Tuning a minibinder around an exposed tryptophan on a bacterial A/B barrel

The feature that stands out at this site is a tryptophan at the end of a helix, beside a short loop of isoleucine, proline and valine. The target is a stress-response A/B barrel domain-containing protein from Bacteria, and the binder is a 93-residue minibinder. Every structure and every outcome below comes from computation; nothing here has been measured in a lab, so whether any of these designs really binds is unknown.

Target sequence: MINHGVVFTLKSDSVLSLEAFLTEALKLKKIDGLMDFQIVRETSPKNKFEFGLFMKFKNPKTYQYYNNHPDHVSFVQNIWIPNVEDFMEIDYEKIL

Starting binder sequence: DELIDLLDEFMELLQKRMGKLFNKEKLRELRKEMKEIIKNLSPEEKEKIRENFKKLIEAAKAGDKKEFYKQFAEIMKTFAKKTKVLQEFFKSV

Predicted complex (target, then binder):
């Protein structure tokens, strides 16, 4: 099980409103092999990232399919780059 | 060459607006890739990209964010599938 997380903050002068951005992000949920898609808001004032996208993949093959999927590539090019100020990715697995 | 000068202005704007998305080393790498691609474009393709760069730069000066990212998307149609830096970025996230 591959866990993929991206925490981010939007540009103060982003092209899209928060609601419009999140609506576009939600469409990623439809990509085959993507499981447990969550859009979350940061509730701690101690870091700079305001939101997160979290998802799971059964194996590296389904994760690679997501990364290469036209809808994901289009989202990064047309939605992410114009609106995201900064982000951090974390891929993780449960240790205990 | 005017087109190379426009590429350099484009790269400065990318660093200013997207520097946290791409680090400086990746931006230098992207410039090299784009310069090589430009050398091999047809005259018609070169004129198209020149127009896109000029409109993007003018939009930046005018503070027109919608036009800036519209022209950015047009430029990406030319370069994204041909550059390792952009392909790697579009496969991350």
């Amino acid at each position: 099980m591959i866990n993929h997380g991206v925490v981010f903050t939007l540009k103060s002068d982003s092209v899209l409103s928060l609601e419009a951005f999140l609506t576009e992000a939600l469409k990623l949920k439809k990509i085959d092999g993507l499981m447990d898609f969550q859009i979350v808001r940061e509730t701690s004032p101690k870091n700079k990232f305001e939101f997160g996208l979290f998802m799971k993949f059964k194996n590296p093959k389904t994760y690679q399919y997501y990364n290469n999927h036209p809808d994901h590539v289009s989202f990064v090019q047309n939605i992410w780059i114009p609106n995201v100020e900064d982000f951090m990715e974390i891929d993780y697995e449960k240790i205990l | 060459d005017e087109l190379i000068d426009l590429l350099d202005e484009f790269m400065e704007l990318l660093q200013k607006r997207m520097g946290k998305l791409f680090n400086k080393e990746k931006l230098r790498e992207l410039r090299k890739e784009m310069k090589e691609i430009i050398k091999n474009l047809s005259p018609e393709e070169k004129e198209k990209i020149r127009e896109n760069f000029k409109k993007l730069i003018e939009a930046a000066k005018a503070g027109d964010k919608k036009e800036f990212y519209k022209q950015f998307a047009e430029i990406m149609k030319t370069f994204a599938k041909k550059t390792k830096v952009l392909q790697e970025f579009f496969k991350s996230v």

On the target, the tryptophan is Trp80, and the loop holds Ile81, Pro82 and Val84. Nearby are Phe87 on a strand, Val73, Val76 and Gln77 on the helix, and the acidic pair Glu85 and Asp86. The starting binder meets this surface in three places. Its first loop brings Met18, Lys20 and Leu21 to Ile81, Phe87 and the acidic pair. Its fourth helix puts Tyr69 on Val15 and Pro82, and Phe72 on Ile81. Its last helix and tail lay Phe89, Phe90 and Val93 along the target's helix and Phe87.

Each variant below is one swap made on the baseline, meaning the best design so far.

1. The first variant has arginine in place of Met18. This binder loop residue rests its nonpolar side chain on the target's Ile81. Predicted affinity is far lower, and the baseline stays as it is. The model no longer settles on a convincing bound arrangement, so there are no new contacts to read. A likely reason is that a charged side chain is a poor substitute for a nonpolar one against isoleucine.

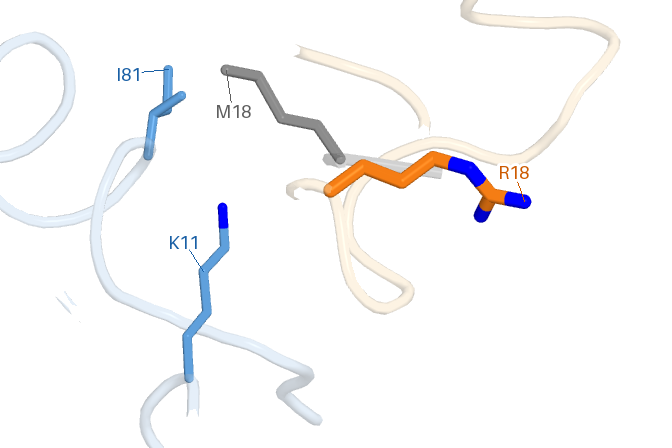
Arginine (orange) in place of the binder's Met18 (gray), with the target's Lys11 and Ile81 in blue. The close-ups each come from a single predicted structure, whose polar contacts are dashed; the description keeps to bonds found in a majority of the models.

2. Next is glutamate in place of Leu21, in the same binder loop. The leucine packs against the target's Ile81 and Phe87. This swap is predicted to destabilize the complex severely, and the baseline is kept. Again no bound arrangement can be trusted. The probable problem is a negative charge where the target offers nonpolar side chains, with Glu85 and Asp86 close by.

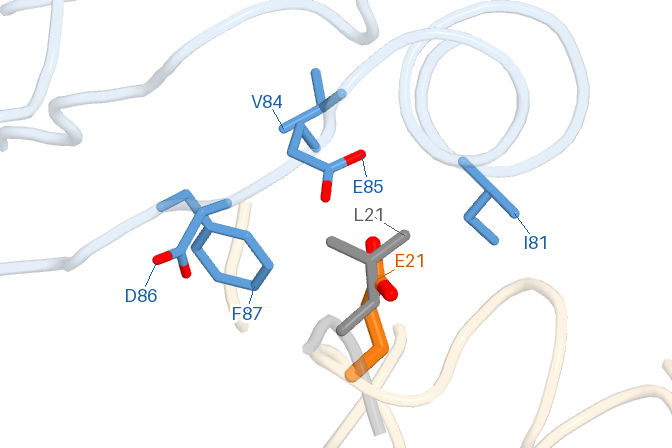
Glutamate in place of the binder's Leu21, shown with the target's Ile81, Val84, Glu85, Asp86 and Phe87.

3. The same position can also take a large aromatic: tyrosine in place of Leu21, again giving up a leucine that sits on the target's Ile81 and Phe87. Predicted affinity decreases by a large margin, so Leu21 stays. The model offers no reliable placement for the tyrosine. Its size or its polar hydroxyl may be what fits poorly, but without a dependable structure that remains a guess.

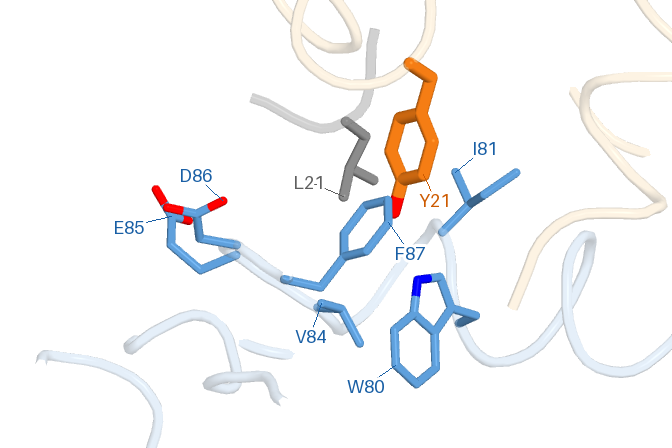
Tyrosine in place of the binder's Leu21, with the target's Trp80, Ile81, Val84, Glu85, Asp86 and Phe87.

4. On the binder's last helix, this variant has tyrosine in place of Phe90. The phenylalanine packs on the target's Val73, Val76, Gln77 and Ile81. Predicted affinity is higher, and Tyr90 joins the baseline. The tyrosine keeps Val73, Val76 and Gln77 but leaves Ile81. Elsewhere, the binder's Ser92 gains Phe87, Leu21 loses Ile81, and the backbone of Val93 loses its hydrogen bonds to His72 and Glu89. With several contacts lost, the gain plausibly comes from a polar hydroxyl suiting the neighborhood of polar Gln77.

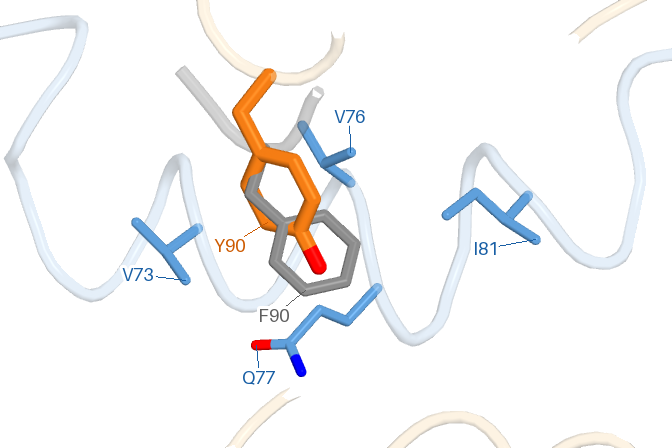
Tyrosine in place of the binder's Phe90, with the target's Val73, Val76, Gln77 and Ile81.

5. Tyrosine in place of Arg17 comes next, at the end of the binder's first helix. Arg17 touches the target only through its backbone, which hydrogen-bonds to Lys11. Predicted affinity is essentially unchanged, and the baseline keeps Arg17. The backbone hydrogen bond to Lys11 survives, which probably explains the flat result: the contact doesn't depend on the side chain.

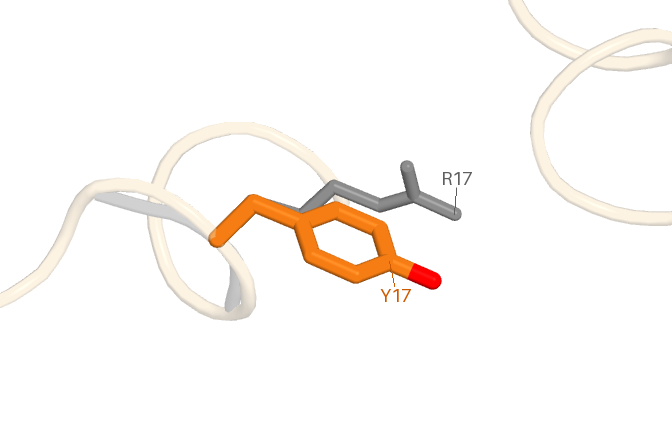
Tyrosine in place of the binder's Arg17, where no target residue is close enough to be drawn.

6. In the middle of the binder's fourth helix, this variant has tryptophan in place of Tyr69. In the current baseline the tyrosine packs on the target's Val15, Ile81 and Pro82. The swap is predicted to stabilize the complex, and Trp69 is carried forward. It holds on to Ile81 and Pro82 while letting go of Val15. In the binder's loop, Leu21 regains Ile81, and Lys20 trades packing on Glu85 for a backbone-to-backbone hydrogen bond with it. The larger, less polar aromatic ring may simply suit the isoleucine and proline better.

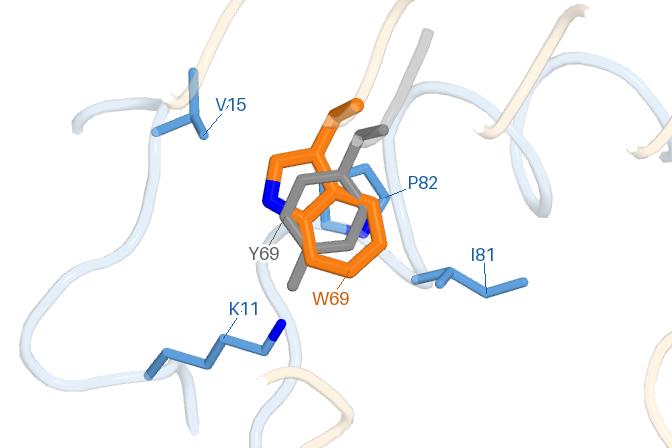
Tryptophan in place of the binder's Tyr69, with the target's Lys11, Val15, Ile81 and Pro82.

7. One turn along that helix, the variant is leucine in place of Ala73. The alanine makes only slight contact with the target's Gln77 and Asn78. Predicted affinity is far lower, and Ala73 stays. The leucine does pack on both Gln77 and Asn78, while the binder's Met76 loses its contact with Gln77. More contact at the swapped residue therefore doesn't mean a better prediction. Perhaps the added nonpolar bulk sits badly against these two polar side chains.

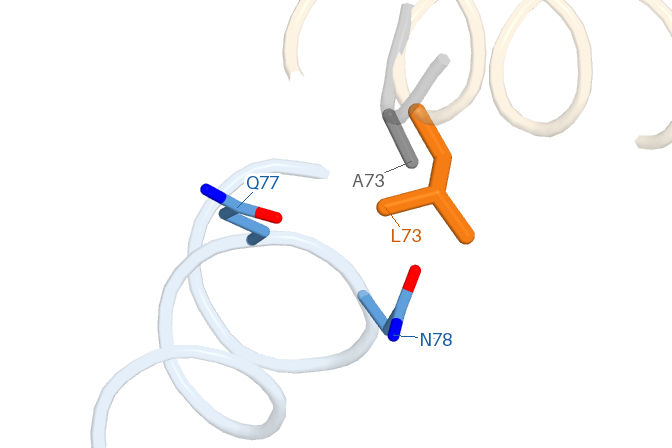
Leucine in place of the binder's Ala73, with the target's Gln77 and Asn78.

8. Back in the binder's first loop, this is arginine in place of Lys20. The lysine packs on the target's Asp86 and shares a backbone-to-backbone hydrogen bond with Glu85. Predicted affinity barely moves, so the baseline keeps its lysine. The arginine preserves both contacts but also comes near the target's Lys48, another positive charge. Since the swap keeps the positive charge beside the acidic pair, a near-neutral result is reasonable.

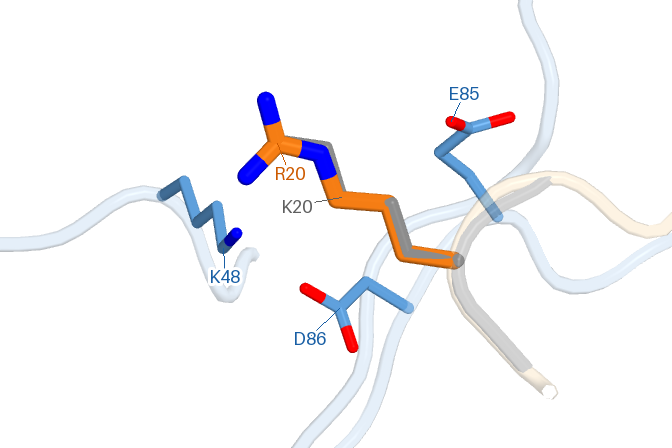
Arginine in place of the binder's Lys20, with the target's Lys48, Glu85 and Asp86.

9. On the last helix, the variant has leucine in place of Phe89. This phenylalanine reaches the target's Val76, Trp80, Ile81 and Phe87. There is no clear change in predicted affinity, and Phe89 remains. The leucine keeps Ile81 and Phe87 but gives up Val76 and Trp80. Around it, the binder's Val93 gains Phe75, Leu21 loses Val84, and Lys20 comes near Lys48. Keeping a nonpolar side chain on Ile81 and Phe87 may be enough to hold the prediction level.

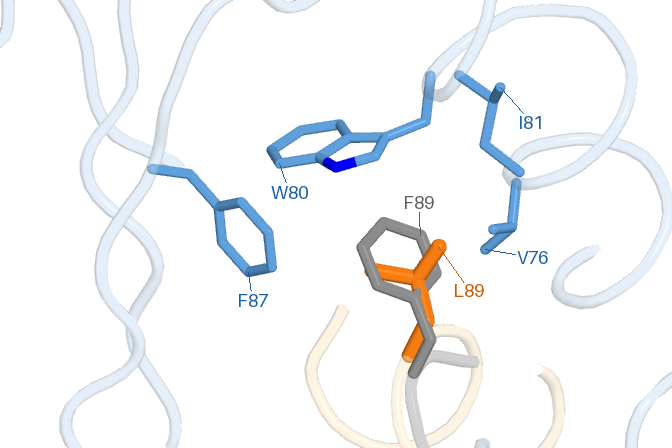
Leucine in place of the binder's Phe89, with the target's Val76, Trp80, Ile81 and Phe87.

10. Arg17 returns, this time with valine in its place. As before, the residue it replaces offers the target a backbone hydrogen bond to Lys11. Predicted affinity is lower, and Arg17 stays. That hydrogen bond is still there, so it can't account for the drop. In the neighboring loop, Lys20 exchanges its backbone hydrogen bond with Glu85 for packing and a salt bridge, while Leu21 moves off Ile81 and Val84 and onto Asp86. Leucine losing nonpolar partners may contribute, though the contacts don't settle it.

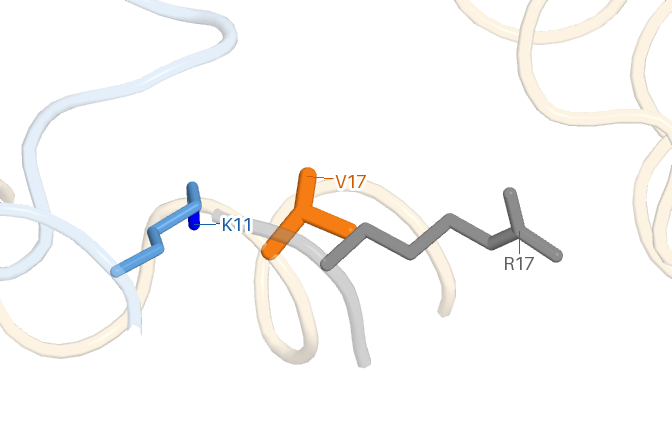
Valine in place of the binder's Arg17, with the target's Lys11.

11. Farther along the fourth helix, the variant has tryptophan in place of Ala80. The alanine only grazes the target's Gln77. Predicted affinity increases, and Trp80 of the binder enters the baseline. It now packs on the target's Val73. The binder's Val93 also gains Phe75, while Lys66 loses Val15. The likely benefit is a broad nonpolar surface against valine where there was almost no side chain before.

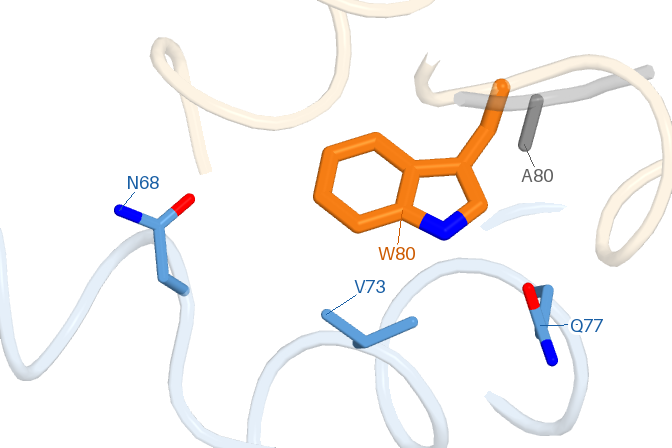
Tryptophan in place of the binder's Ala80, with the target's Asn68, Val73 and Gln77.

12. Close to that tryptophan is histidine in place of Lys77. The binder's Lys77 has only a marginal contact with the target's Gln77. The predicted outcome is level with the baseline, which stays. The histidine packs on Gln77 and hydrogen-bonds to it, but the binder's Lys65 loses its hydrogen bond to the backbone of Asp13. The gain and the loss may roughly cancel.

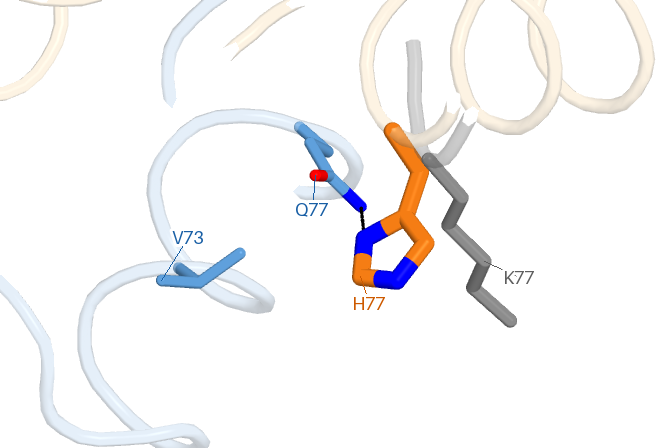
Histidine in place of the binder's Lys77, with the target's Val73 and Gln77.

13. This variant has aspartate in place of Glu88 on the last helix, a residue with no lasting contact with the target. Predicted affinity holds steady, and Glu88 stays. The aspartate makes no lasting contact either. A swap that keeps the charge and sits away from the interface gives little reason to expect a shift.

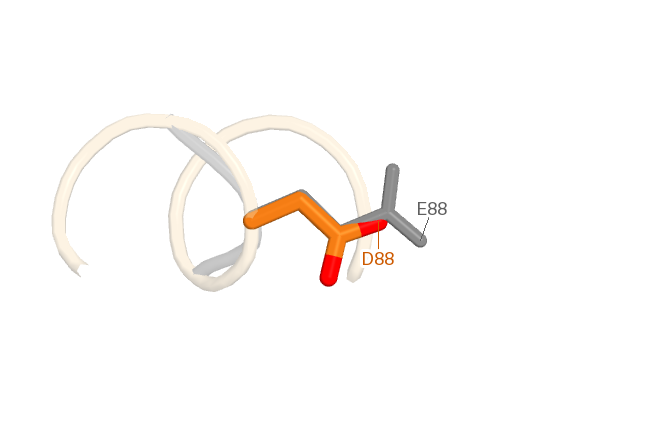
Aspartate in place of the binder's Glu88, where no target residue is close enough to be drawn.

14. On the third helix, alanine goes in place of Glu58, which also has no steady partner on the target. The prediction is again about even, and the baseline is unchanged. Alanine finds no partner there either, so the interface has little cause to notice the lost charge.

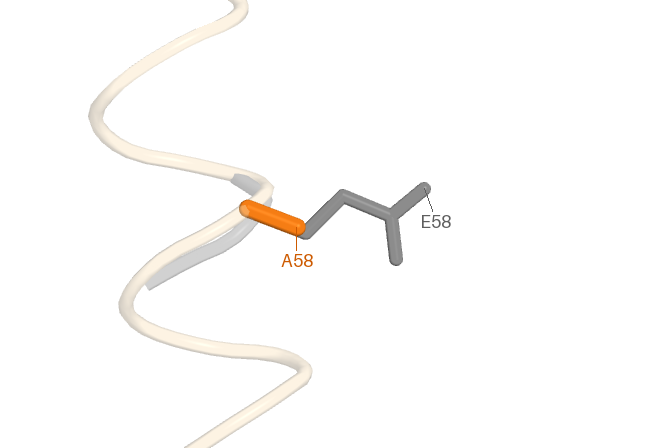
Alanine in place of the binder's Glu58, where no target residue is close enough to be drawn.

15. Leu21 comes up once more, now with valine in its place. In this baseline the leucine packs on the target's Ile81, Val84 and Phe87. The swap is predicted to destabilize the complex, and leucine stays. Valine keeps only Phe87. Nearby, Lys20 trades its backbone hydrogen bond with Glu85 for a salt bridge, and the binder's Trp69 gains Lys11. The shorter side chain probably can't cover the same nonpolar patch.

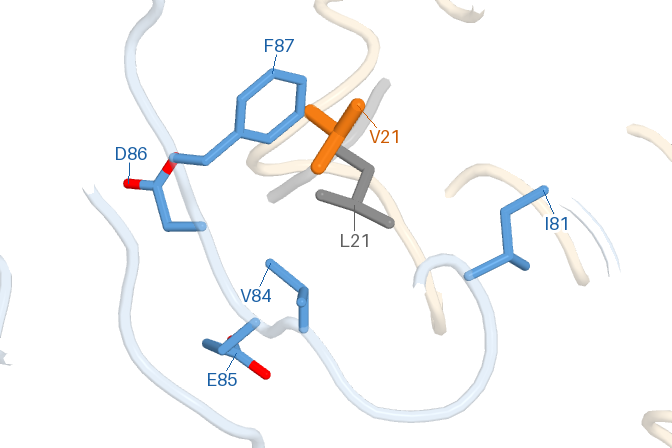
Valine in place of the binder's Leu21, with the target's Ile81, Val84, Glu85, Asp86 and Phe87.

16. Here phenylalanine goes in place of Tyr90, undoing an earlier swap in the newer baseline. The tyrosine packs on the target's Val73 and Val76 and hydrogen-bonds to Gln77. Predicted affinity is lower, so Tyr90 remains. Phenylalanine packs on all three residues but has no hydrogen bond to Gln77, and the binder's Lys65 loses its own to the backbone of Asp13. The missing hydroxyl is the likely cause, in line with the earlier result here.

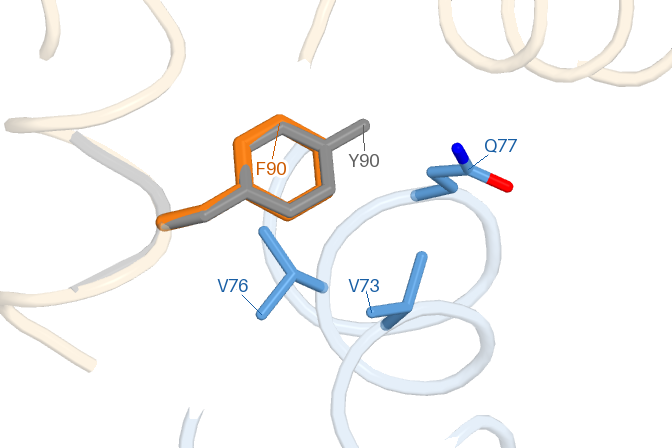
Phenylalanine in place of the binder's Tyr90, with the target's Val73, Val76 and Gln77.

17. Arginine in place of Lys20 gets a second look, now with the binder's Trp80 present. The lysine still packs on Asp86 and pairs with Glu85 through the backbone. Predicted affinity stays about where it was, and lysine is kept. The arginine retains those contacts and adds a salt bridge with Asp86, yet it again lies near the target's Lys48. That repulsion may offset the new attraction.

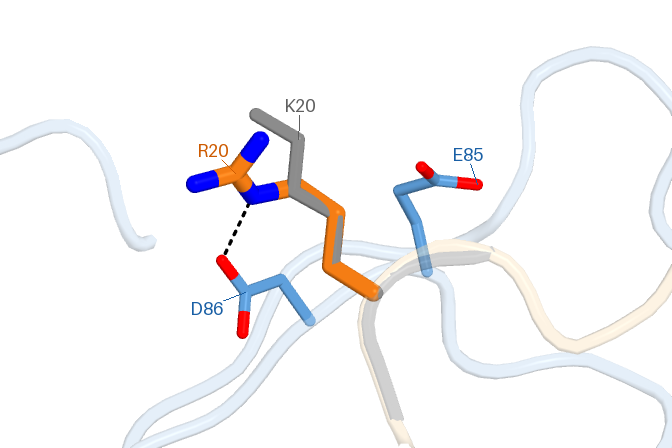
Arginine in place of the binder's Lys20, with the target's Glu85 and Asp86.

The best design overall is therefore the starting binder with Tyr90, Trp69 and Trp80, and its predicted affinity is far higher than the start's.

Final binder sequence: DELIDLLDEFMELLQKRMGKLFNKEKLRELRKEMKEIIKNLSPEEKEKIRENFKKLIEAAKAGDKKEFWKQFAEIMKTFWKKTKVLQEFYKSV

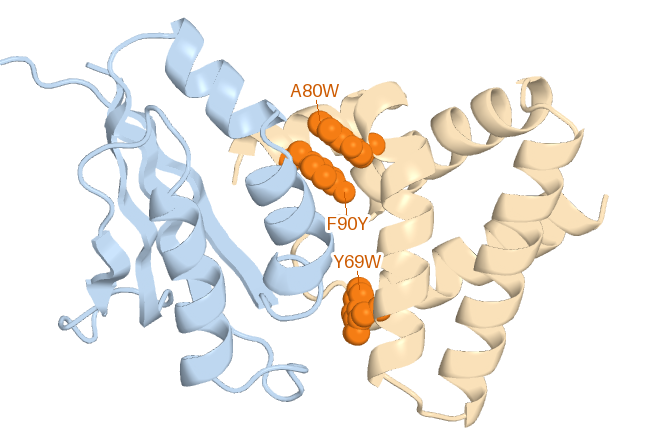
The whole final complex, with the target in pale blue, the binder in pale orange, and the side chains that differ from the start as orange spheres.

What does this target want from a binder? The predictions favor a nonpolar core built around the target's Ile81, with Val84 and Phe87 beside it. Binder position 21 is the strictest one tested: leucine is preferred over valine, tyrosine and glutamate. Position 18 favors methionine over arginine. Position 69 favors tryptophan over tyrosine, against Ile81 and Pro82. Position 89 is more forgiving, since phenylalanine and leucine come out about even.

Along the target's helix, position 90 wants an aromatic ring with a hydroxyl, tyrosine being favored over phenylalanine in both baselines, near Val73, Val76 and Gln77. Position 80 gains from tryptophan on Val73. Bulk is not welcome everywhere, though: at position 73, leucine is strongly disfavored against alanine despite its added contacts.

At position 20, a positive charge suits Glu85 and Asp86, and lysine and arginine look equivalent; no uncharged residue is tested there. Position 17 gives its hydrogen bond to Lys11 through the backbone, yet valine is disfavored while tyrosine is tolerated, for reasons the contacts leave open. The swaps tested at 58 and 88, away from the interface, change little. Above all, the predictions advise against putting charge on the Ile81 patch, and against judging a swap by how much it touches.